How does a small protein grip a surface where greasy side chains sit among charges and exposed backbone? Covering the grease is favorable, but every polar group buried along with it gives up water and needs a new partner. That is the problem posed by our target, a BP74 N-terminal domain-containing protein from Desulfurococcaceae.

The target's sequence: MDLYGRLTRDPTGCSTLRHRLAVFPTVLTASLILAYGYVSWQSPREVSGWLFTVDVNGERFKVLVKDPELAGVFRSMLRGERGGVVTGELRAGDGGFNKPWRWHLDPDTVHVADLTIELCDGMPSFVEAELEYWLNVVKRYCPWSGRVVAEEPWYDP

The starting design, a helical minibinder of 80 residues: QEAEDLLGEYGEIKLNASEEEKRELGEILRQAHFRPGVGREERLEWARRIAKVAEEAETDPDKFEELKELVEEMVRFYNQ

A model of the two together, with the target as the first chain:
Amino acid sequence: MDLYGRLTRDPTGCSTLRHRLAVFPTVLTASLILAYGYVSWQSPREVSGWLFTVDVNGERFKVLVKDPELAGVFRSMLRGERGGVVTGELRAGDGGFNKPWRWHLDPDTVHVADLTIELCDGMPSFVEAELEYWLNVVKRYCPWSGRVVAEEPWYDP
Amino acid sequence: QEAEDLLGEYGEIKLNASEEEKRELGEILRQAHFRPGVGREERLEWARRIAKVAEEAETDPDKFEELKELVEEMVRFYNQ
Repeated sequence: MDLYGRLTRDPTGCSTLRHRLAVFPTVLTASLILAYGYVSWQSPREVSGWLFTVDVNGERFKVLVKDPELAGVFRSMLRGERGGVVTGELRAGDGGFNKPWRWHLDPDTVHVADLTIELCDGMPSFVEAELEYWLNVVKRYCPWSGRVVAEEPWYDP
Repeated sequence: QEAEDLLGEYGEIKLNASEEEKRELGEILRQAHFRPGVGREERLEWARRIAKVAEEAETDPDKFEELKELVEEMVRFYNQ
């Protein structure tokens, strides 16, 4: 039977039909194989780190975490299973991840401490308002009331 | 100058306490509301008090409760 004219003309359509039918399944199968291979190759490949959002009494900033063990700690905080103080050394500029702030925590120095001295506690806006003092005198930020509220994958620019 | 020394020595404090006790302290810390009107000298006085008890609490689990009470007192002061 050849619904496409060629499909119903058995003697001459068989070869053409088999080719067209074989081409469709083969192309579809090859496309699925390529899509699965491409997705598999892309999906697991290139998380350079994790970007966490920390809320400090309604003001938010971002913390870049590159160490998987530290990311696990941040996830425990996100789930409410762990306490502690997010802390790290201040650097000038947004670091490519902390807009709109003109500062960021150096990812290589980020840690979760059991407690910190209060002198590095404050709001993100307090750091921003007195940035020279924070960068050159305090040199670190340790918001006591910081809560980890979000996570997203990070890819190096 | 004294602020810089305290930040260097006590910028991160490790506690000799159980995970449950650390979680309790964390909940207290998260209640802190930073008052903009507190001057740097008054903050420095609180920092001296915390540093003293925290140093003892690094190695003495019996000092954890004293530290927790001090942190609670400080949080209440900042939250007025």

Every structure and every shift in binding here is computed, not measured. Each step mutates the current lead, the best design so far, and only improvements are carried forward.

## Step 1: Position 74

How does binding shift, if at all, with Met74Arg? It is predicted to hold level, so the starting design stays. In the binder's fourth helix, methionine rests against the target's Glu118 and Trp144. Arginine keeps both contacts and adds salt bridges to the target's Glu118 and Asp121. Perhaps the cost of stripping water from these charges cancels their attraction.

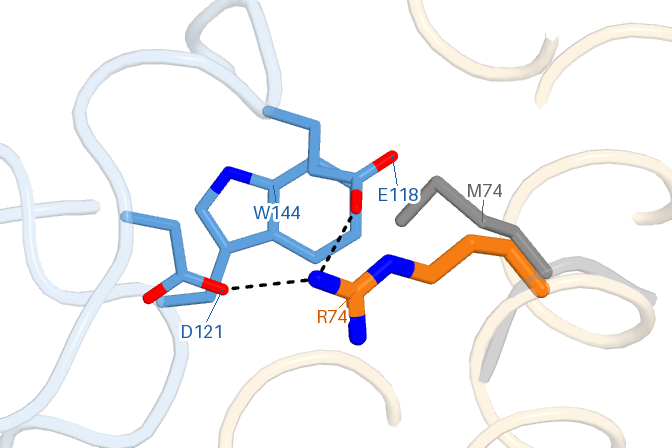
Met74Arg, with the old side chain gray, the new one orange, and the target's Glu118, Asp121 and Trp144 blue. Each close-up shows one of several predicted models, with close polar atoms joined by dashes; the text follows the consensus of the predictions, so the two can differ.

## Step 2: Position 22

How does Lys22Asn look for binding? Poor; predicted binding deteriorates. This second-helix lysine forms a salt bridge with the target's Asp114. Asparagine instead hydrogen-bonds to that aspartate and to the backbone of the target's Gly83, apparently too little to replace the charge pair.

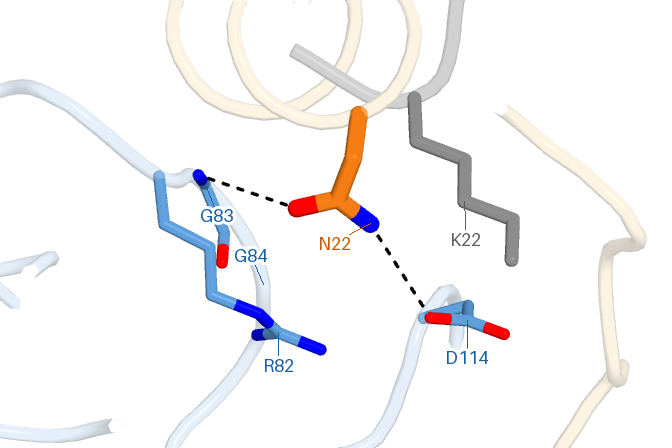
Lys22Asn beside the target's Gly83 and Asp114.

## Step 3: Positions 44 and 78

Does Leu44Met/Tyr78Ser reduce affinity? Yes, computed affinity drops sharply. Methionine in the third helix makes fuller contact with the target's Leu119, but serine in the fourth loses tyrosine's hydrogen bond and packing with the target's Glu118. That loss is the natural suspect, though neither mutation is tested alone.

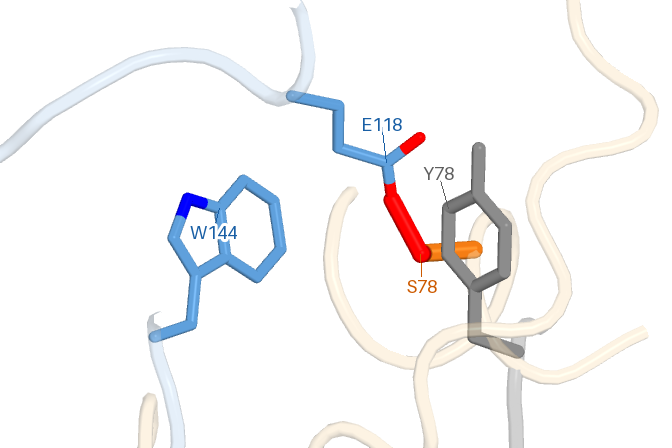
Tyr78Ser with the target's Glu118 and Trp144.

## Step 4: Positions 13 and 15

Is Ile13Lys/Leu15Ile an upgrade or a downgrade? A large predicted downgrade. In the binder's first loop, Ile13 lies against the target's Leu115 and Thr116 and pairs backbone to backbone with the former. With lysine, that bond and most of the packing disappear. Position 15 keeps its contacts with the target's Asp114, which points toward the lysine without proving it responsible.

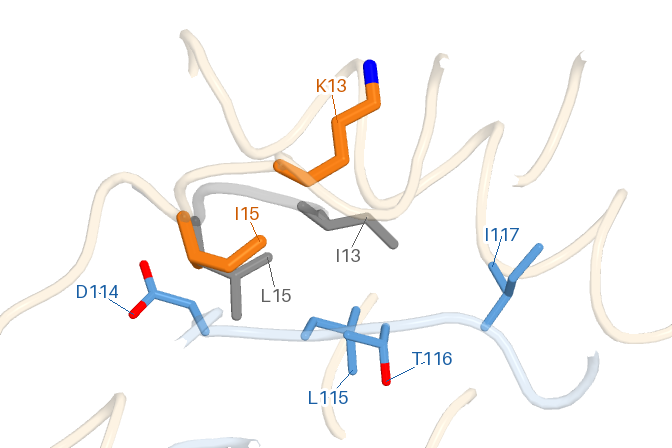
Ile13Lys/Leu15Ile along the target's Asp114 through Ile117.

## Step 5: Position 7

Can you tell how binding moves with Leu7Ile? It moves upward in the prediction, and this becomes the current lead. The first-helix side chain still meets the target's Leu119, Val138 and Arg140, but leaves Ile117 and Cys120. Meanwhile, the binder's Glu4 reaches the target's Val137, and the binder's Ile13 gains a backbone bond to the target's Asp114. Branching nearer the backbone may let this whole stretch settle better.

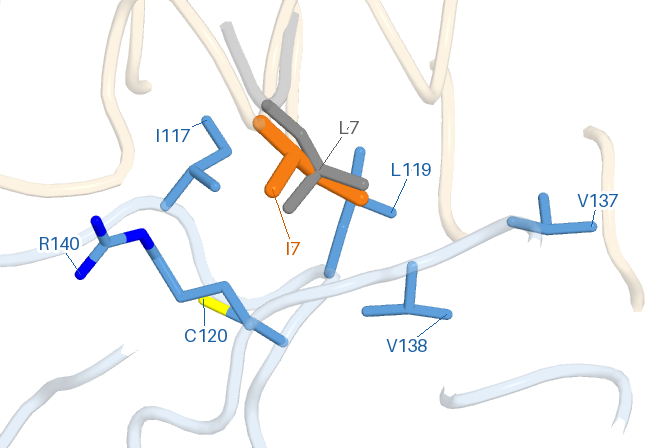
Leu7Ile among the target's Ile117, Leu119, Cys120, Val138 and Arg140.

## Step 6: Position 11

What are the prospects for Gly11Pro? Poor, as modelled binding weakens. The backbone of this loop glycine hydrogen-bonds to the target's Thr87. Proline touches the target's Arg140 instead, and neighboring backbone bonds to the target's Ile117 and Asp114 vanish. Its rigid ring probably denies the loop a shape that glycine allows.

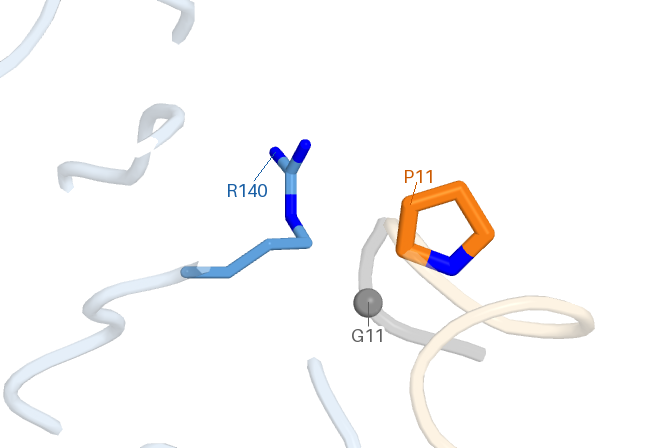
Gly11Pro next to the target's Arg140.

## Step 7: Position 51

Does Ala51Leu raise affinity? No, predicted affinity decreases. This third-helix alanine only grazes the target's Ile117. Leucine reaches it fully, but the binder's Tyr10 and Ile50 lose their packing on that same residue, suggesting that the larger side chain crowds out its neighbors.

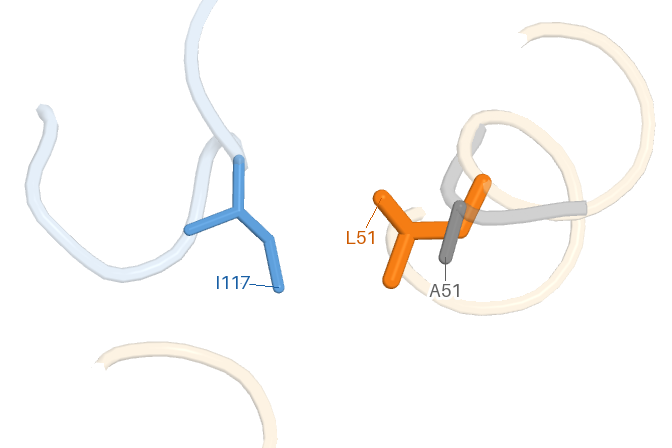
Ala51Leu with the target's Ile117.

## Step 8: Position 22

Is Lys22Arg an upgrade or a downgrade? Neither; the prediction is a sideways move, and lysine stays. Arginine preserves the packing and salt bridge with the target's Asp114. Set beside the asparagine result, this suggests that positive charge matters more here than the exact group carrying it.

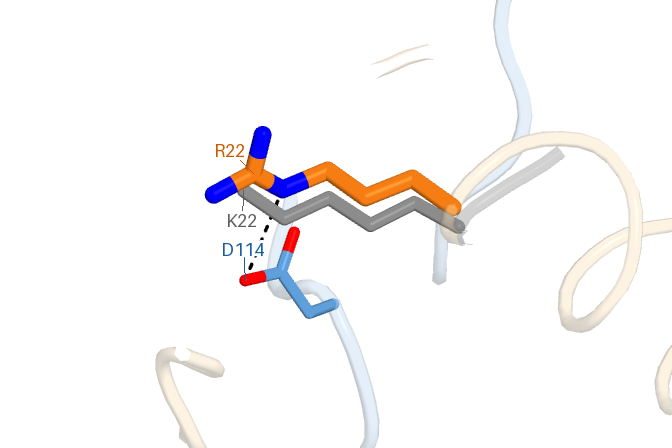
Lys22Arg beside the target's Asp114.

## Step 9: Positions 32 and 51

Which way, if either, does binding shift with Ala32Ile/Ala51Val? Steeply downward, by prediction. In the binder's second loop, Ala32 makes backbone hydrogen bonds to the target's Asn57 and Ser145 and touches Trp144. Isoleucine retains only the tryptophan contact, while valine at 51, like alanine, scarcely reaches the target's Ile117. A distorted loop is plausible, but the two effects cannot be separated.

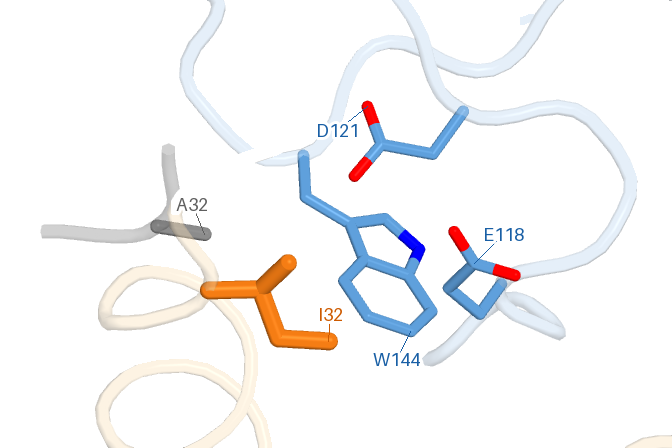
Ala32Ile near the target's Glu118, Asp121 and Trp144.

## Step 10: Position 25

How does Leu25Ile look? Very poor; computed binding deteriorates greatly. This second-helix leucine merely brushes the target's Asp114 and Leu115, and isoleucine makes no lasting contact. So small a local change hardly explains the result. The effect may be indirect, since the binder's Leu6 and Tyr10 also lose contacts.

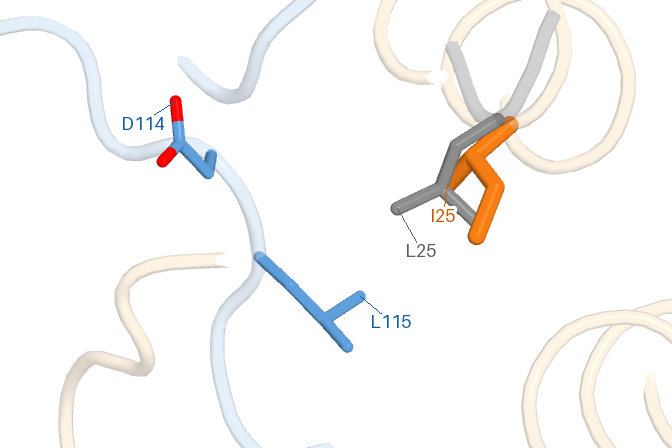
Leu25Ile with the target's Asp114 and Leu115.

## Step 11: Position 7

Does Ile7Glu change affinity? Yes, it is expected to fall a long way. Glutamate keeps contact with the target's Leu119 but loses Val138 and Arg140, forming no salt bridge with that arginine. A carboxylate is probably too costly to bury in this largely nonpolar patch.

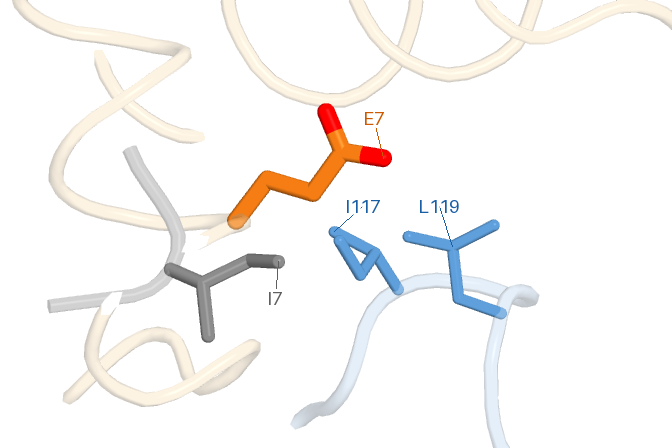
Ile7Glu near the target's Ile117 and Leu119, with the old binder laid onto the new pose.

## Step 12: Position 12

Would you call Glu12Ala an upgrade or a downgrade? Neither, with predicted binding about the same, so glutamate stays. In the current lead, this loop residue touches the target's Thr87 and His111 and forms a salt bridge with Arg140. Alanine keeps only the histidine contact, so the bridge seems to contribute little overall.

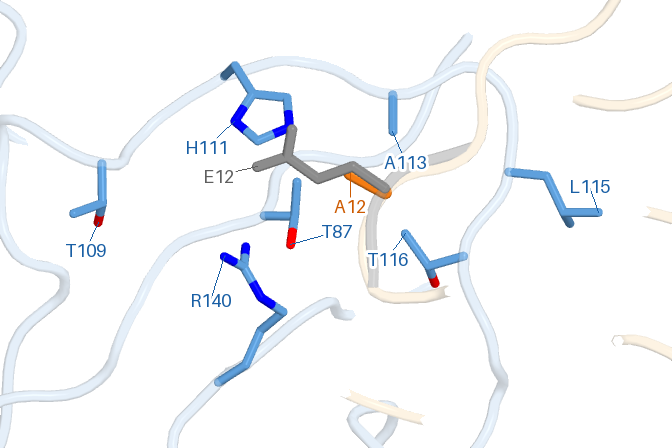
Glu12Ala among the target's Thr87, His111 and Arg140.

## Step 13: Position 46

How does binding shift, if at all, with Trp46Tyr? It hardly shifts in the prediction, and tryptophan is retained. The third-helix tryptophan just skims the target's Glu118, and tyrosine has no consistent partner on the target. Neither ring appears to do much at the interface.

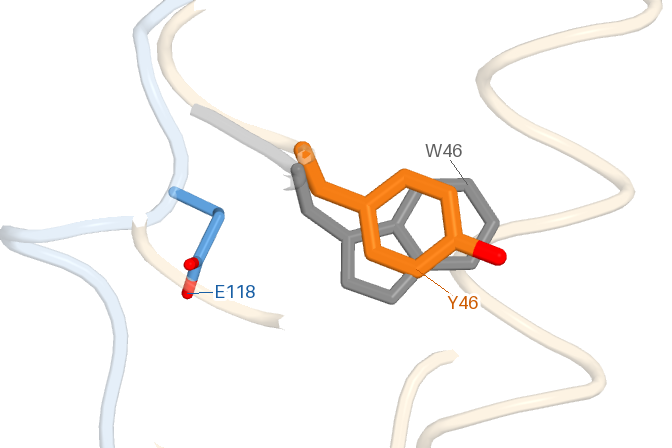
Trp46Tyr with the target's Glu118.

## Step 14: Position 15

How does Leu15His look for binding? Poor; modelled binding declines. Both residues lie against the target's Asp114, but the hydrogen bond from this loop position's backbone gives way to one from histidine's side chain. The binder's Ile13 also loses its backbone bond to that aspartate, so the loop may sit less securely.

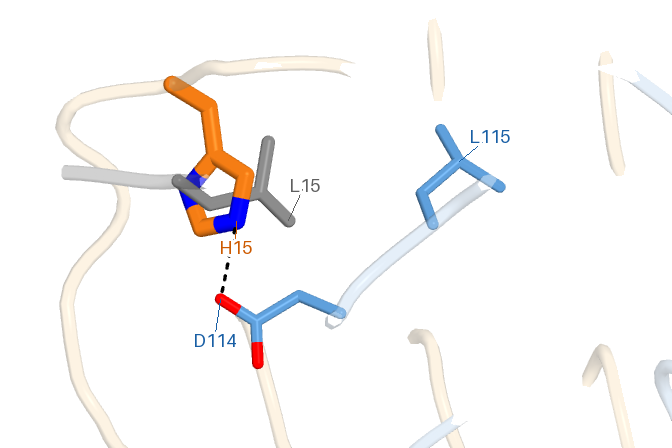
Leu15His beside the target's Asp114 and Leu115.

## Step 15: Positions 10 and 11

Does Tyr10Leu/Gly11Leu increase affinity? No, predicted affinity plunges. At the end of the first helix, Tyr10 holds the target's Ile117 through packing and a backbone bond. Leu10 nearly lets go, while Leu11 takes over both roles and also touches the target's Cys120 and Arg140. The binder's Ile13 loses contacts too, as though the pair pulls the loop out of alignment.

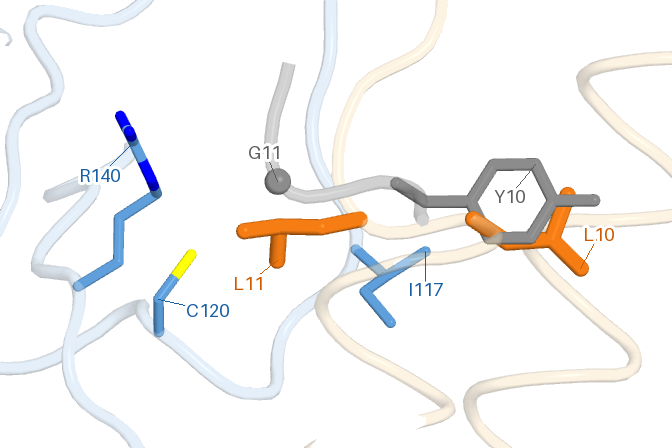
Tyr10Leu/Gly11Leu with the target's Ile117, Cys120 and Arg140.

## Step 16: Positions 67 and 74

Is Leu67Val/Met74Arg an upgrade or a downgrade? A predicted upgrade, and both fourth-helix mutations join Leu7Ile in the current lead. Valine largely withdraws from the target's Leu115, while arginine again bridges to the target's Glu118 and Asp121. Recall that Met74Arg alone makes little difference in the starting design. The gain could come from valine, from the pair, or from arginine acting differently now that Ile7 is present.

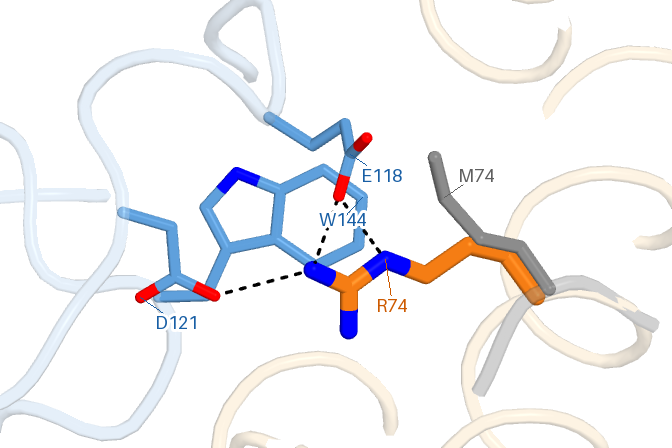
Met74Arg among the target's Glu118, Asp121 and Trp144.

## Step 17: Positions 25 and 29

Can you say how binding shifts with Leu25His/Leu29Ile? It is computed to shift far downward. In the second helix, isoleucine at 29 still meets the target's Leu115 and Trp144, while histidine at 25 loses a faint contact with the target's Asp114. These contacts explain little, though Leu25 is again replaced in a design that fares badly.

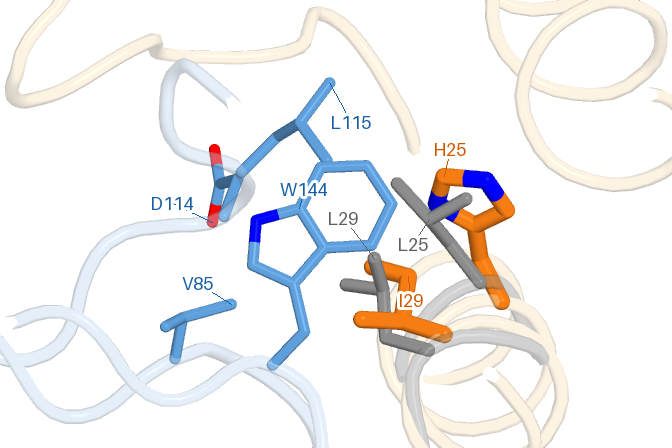
Leu25His/Leu29Ile near the target's Val85, Asp114, Leu115 and Trp144.

## Step 18: Position 32

How does Ala32Lys look? Promising: predicted binding improves, and the mutation enters the current lead. Unlike the earlier isoleucine variant, it preserves the backbone bonds to the target's Asn57 and Ser145 as well as the Trp144 contact. Lysine also forms a salt bridge with the target's Asp121, which the binder's Arg74 gives up. Its flexible, unbranched chain may deliver the charge without straining the loop.

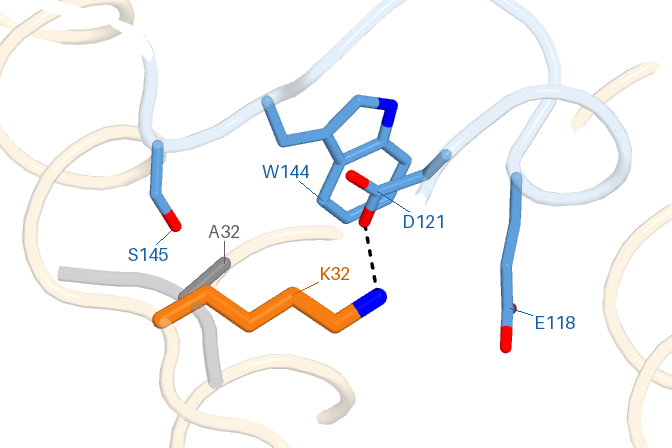
Ala32Lys with the target's Asp121, Trp144 and Ser145.

## Step 19: Position 7

Does Ile7Phe alter affinity? Yes, modelled affinity decreases. The ring keeps the target's Leu119 and Arg140 and gains Ile117 and Cys120, but loses Val138. The binder's Tyr10 also surrenders its packing and backbone bond with the target's Ile117. Being nonpolar seems insufficient here, because size and shape matter as well.

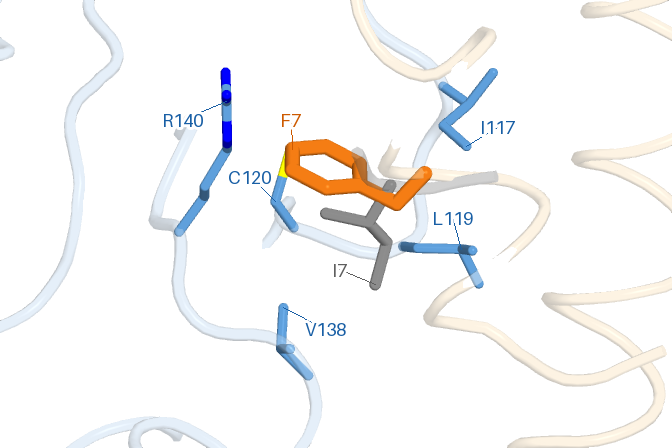
Ile7Phe among the target's Ile117, Leu119, Cys120, Val138 and Arg140.

## What does this target want?

The best design overall carries Leu7Ile/Ala32Lys/Leu67Val/Met74Arg and is predicted to bind far better than the start, with a confidently modelled interface.

Its sequence: QEAEDLIGEYGEIKLNASEEEKRELGEILRQKHFRPGVGREERLEWARRIAKVAEEAETDPDKFEEVKELVEERVRFYNQ

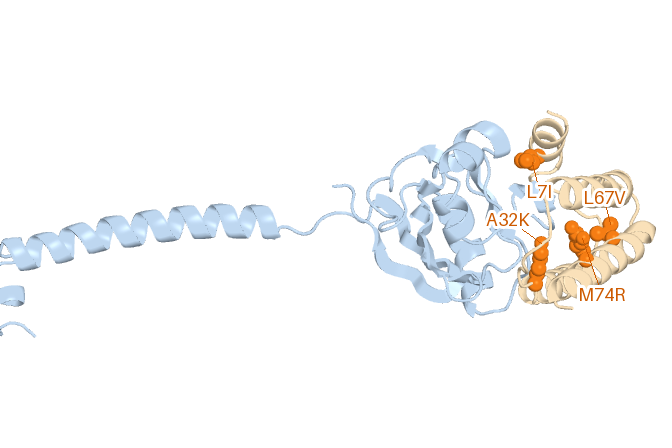
The final complex, with the target pale blue, the binder pale orange, and side chains that differ from the start as orange spheres.

First, the predictions favor a binder whose residues 10 to 15 hydrogen-bond through their backbone along the target's Asp114 to Ile117. Tyr10, Gly11, Ile13 and Leu15 suit that arrangement, and every variant that loses Tyr10's backbone bond fares worse.

Second, they favor closely fitted nonpolar side chains. At binder position 7, facing the target's Leu119 and Val138, isoleucine beats leucine, phenylalanine and glutamate. The binder's Leu29 covers the target's Leu115 and Trp144, and its neighbor Leu25 seems worth keeping despite little direct contact.

Third, they favor positive charges opposite the target's acids: lysine or arginine at binder position 22 for Asp114, and lysine at 32 for Asp121. The target's Glu118 is met by the binder's Arg43, Tyr78 and Arg74, although the last brings a predicted gain only in the step that also introduces Val67. Positions 12 and 46 tolerate the replacements tried.

The predictions disfavor proline at binder position 11, an acid or an aromatic ring at 7, and extra bulk at 51. More broadly, they warn against gaining a side-chain contact at the expense of the first loop's backbone hydrogen bonds.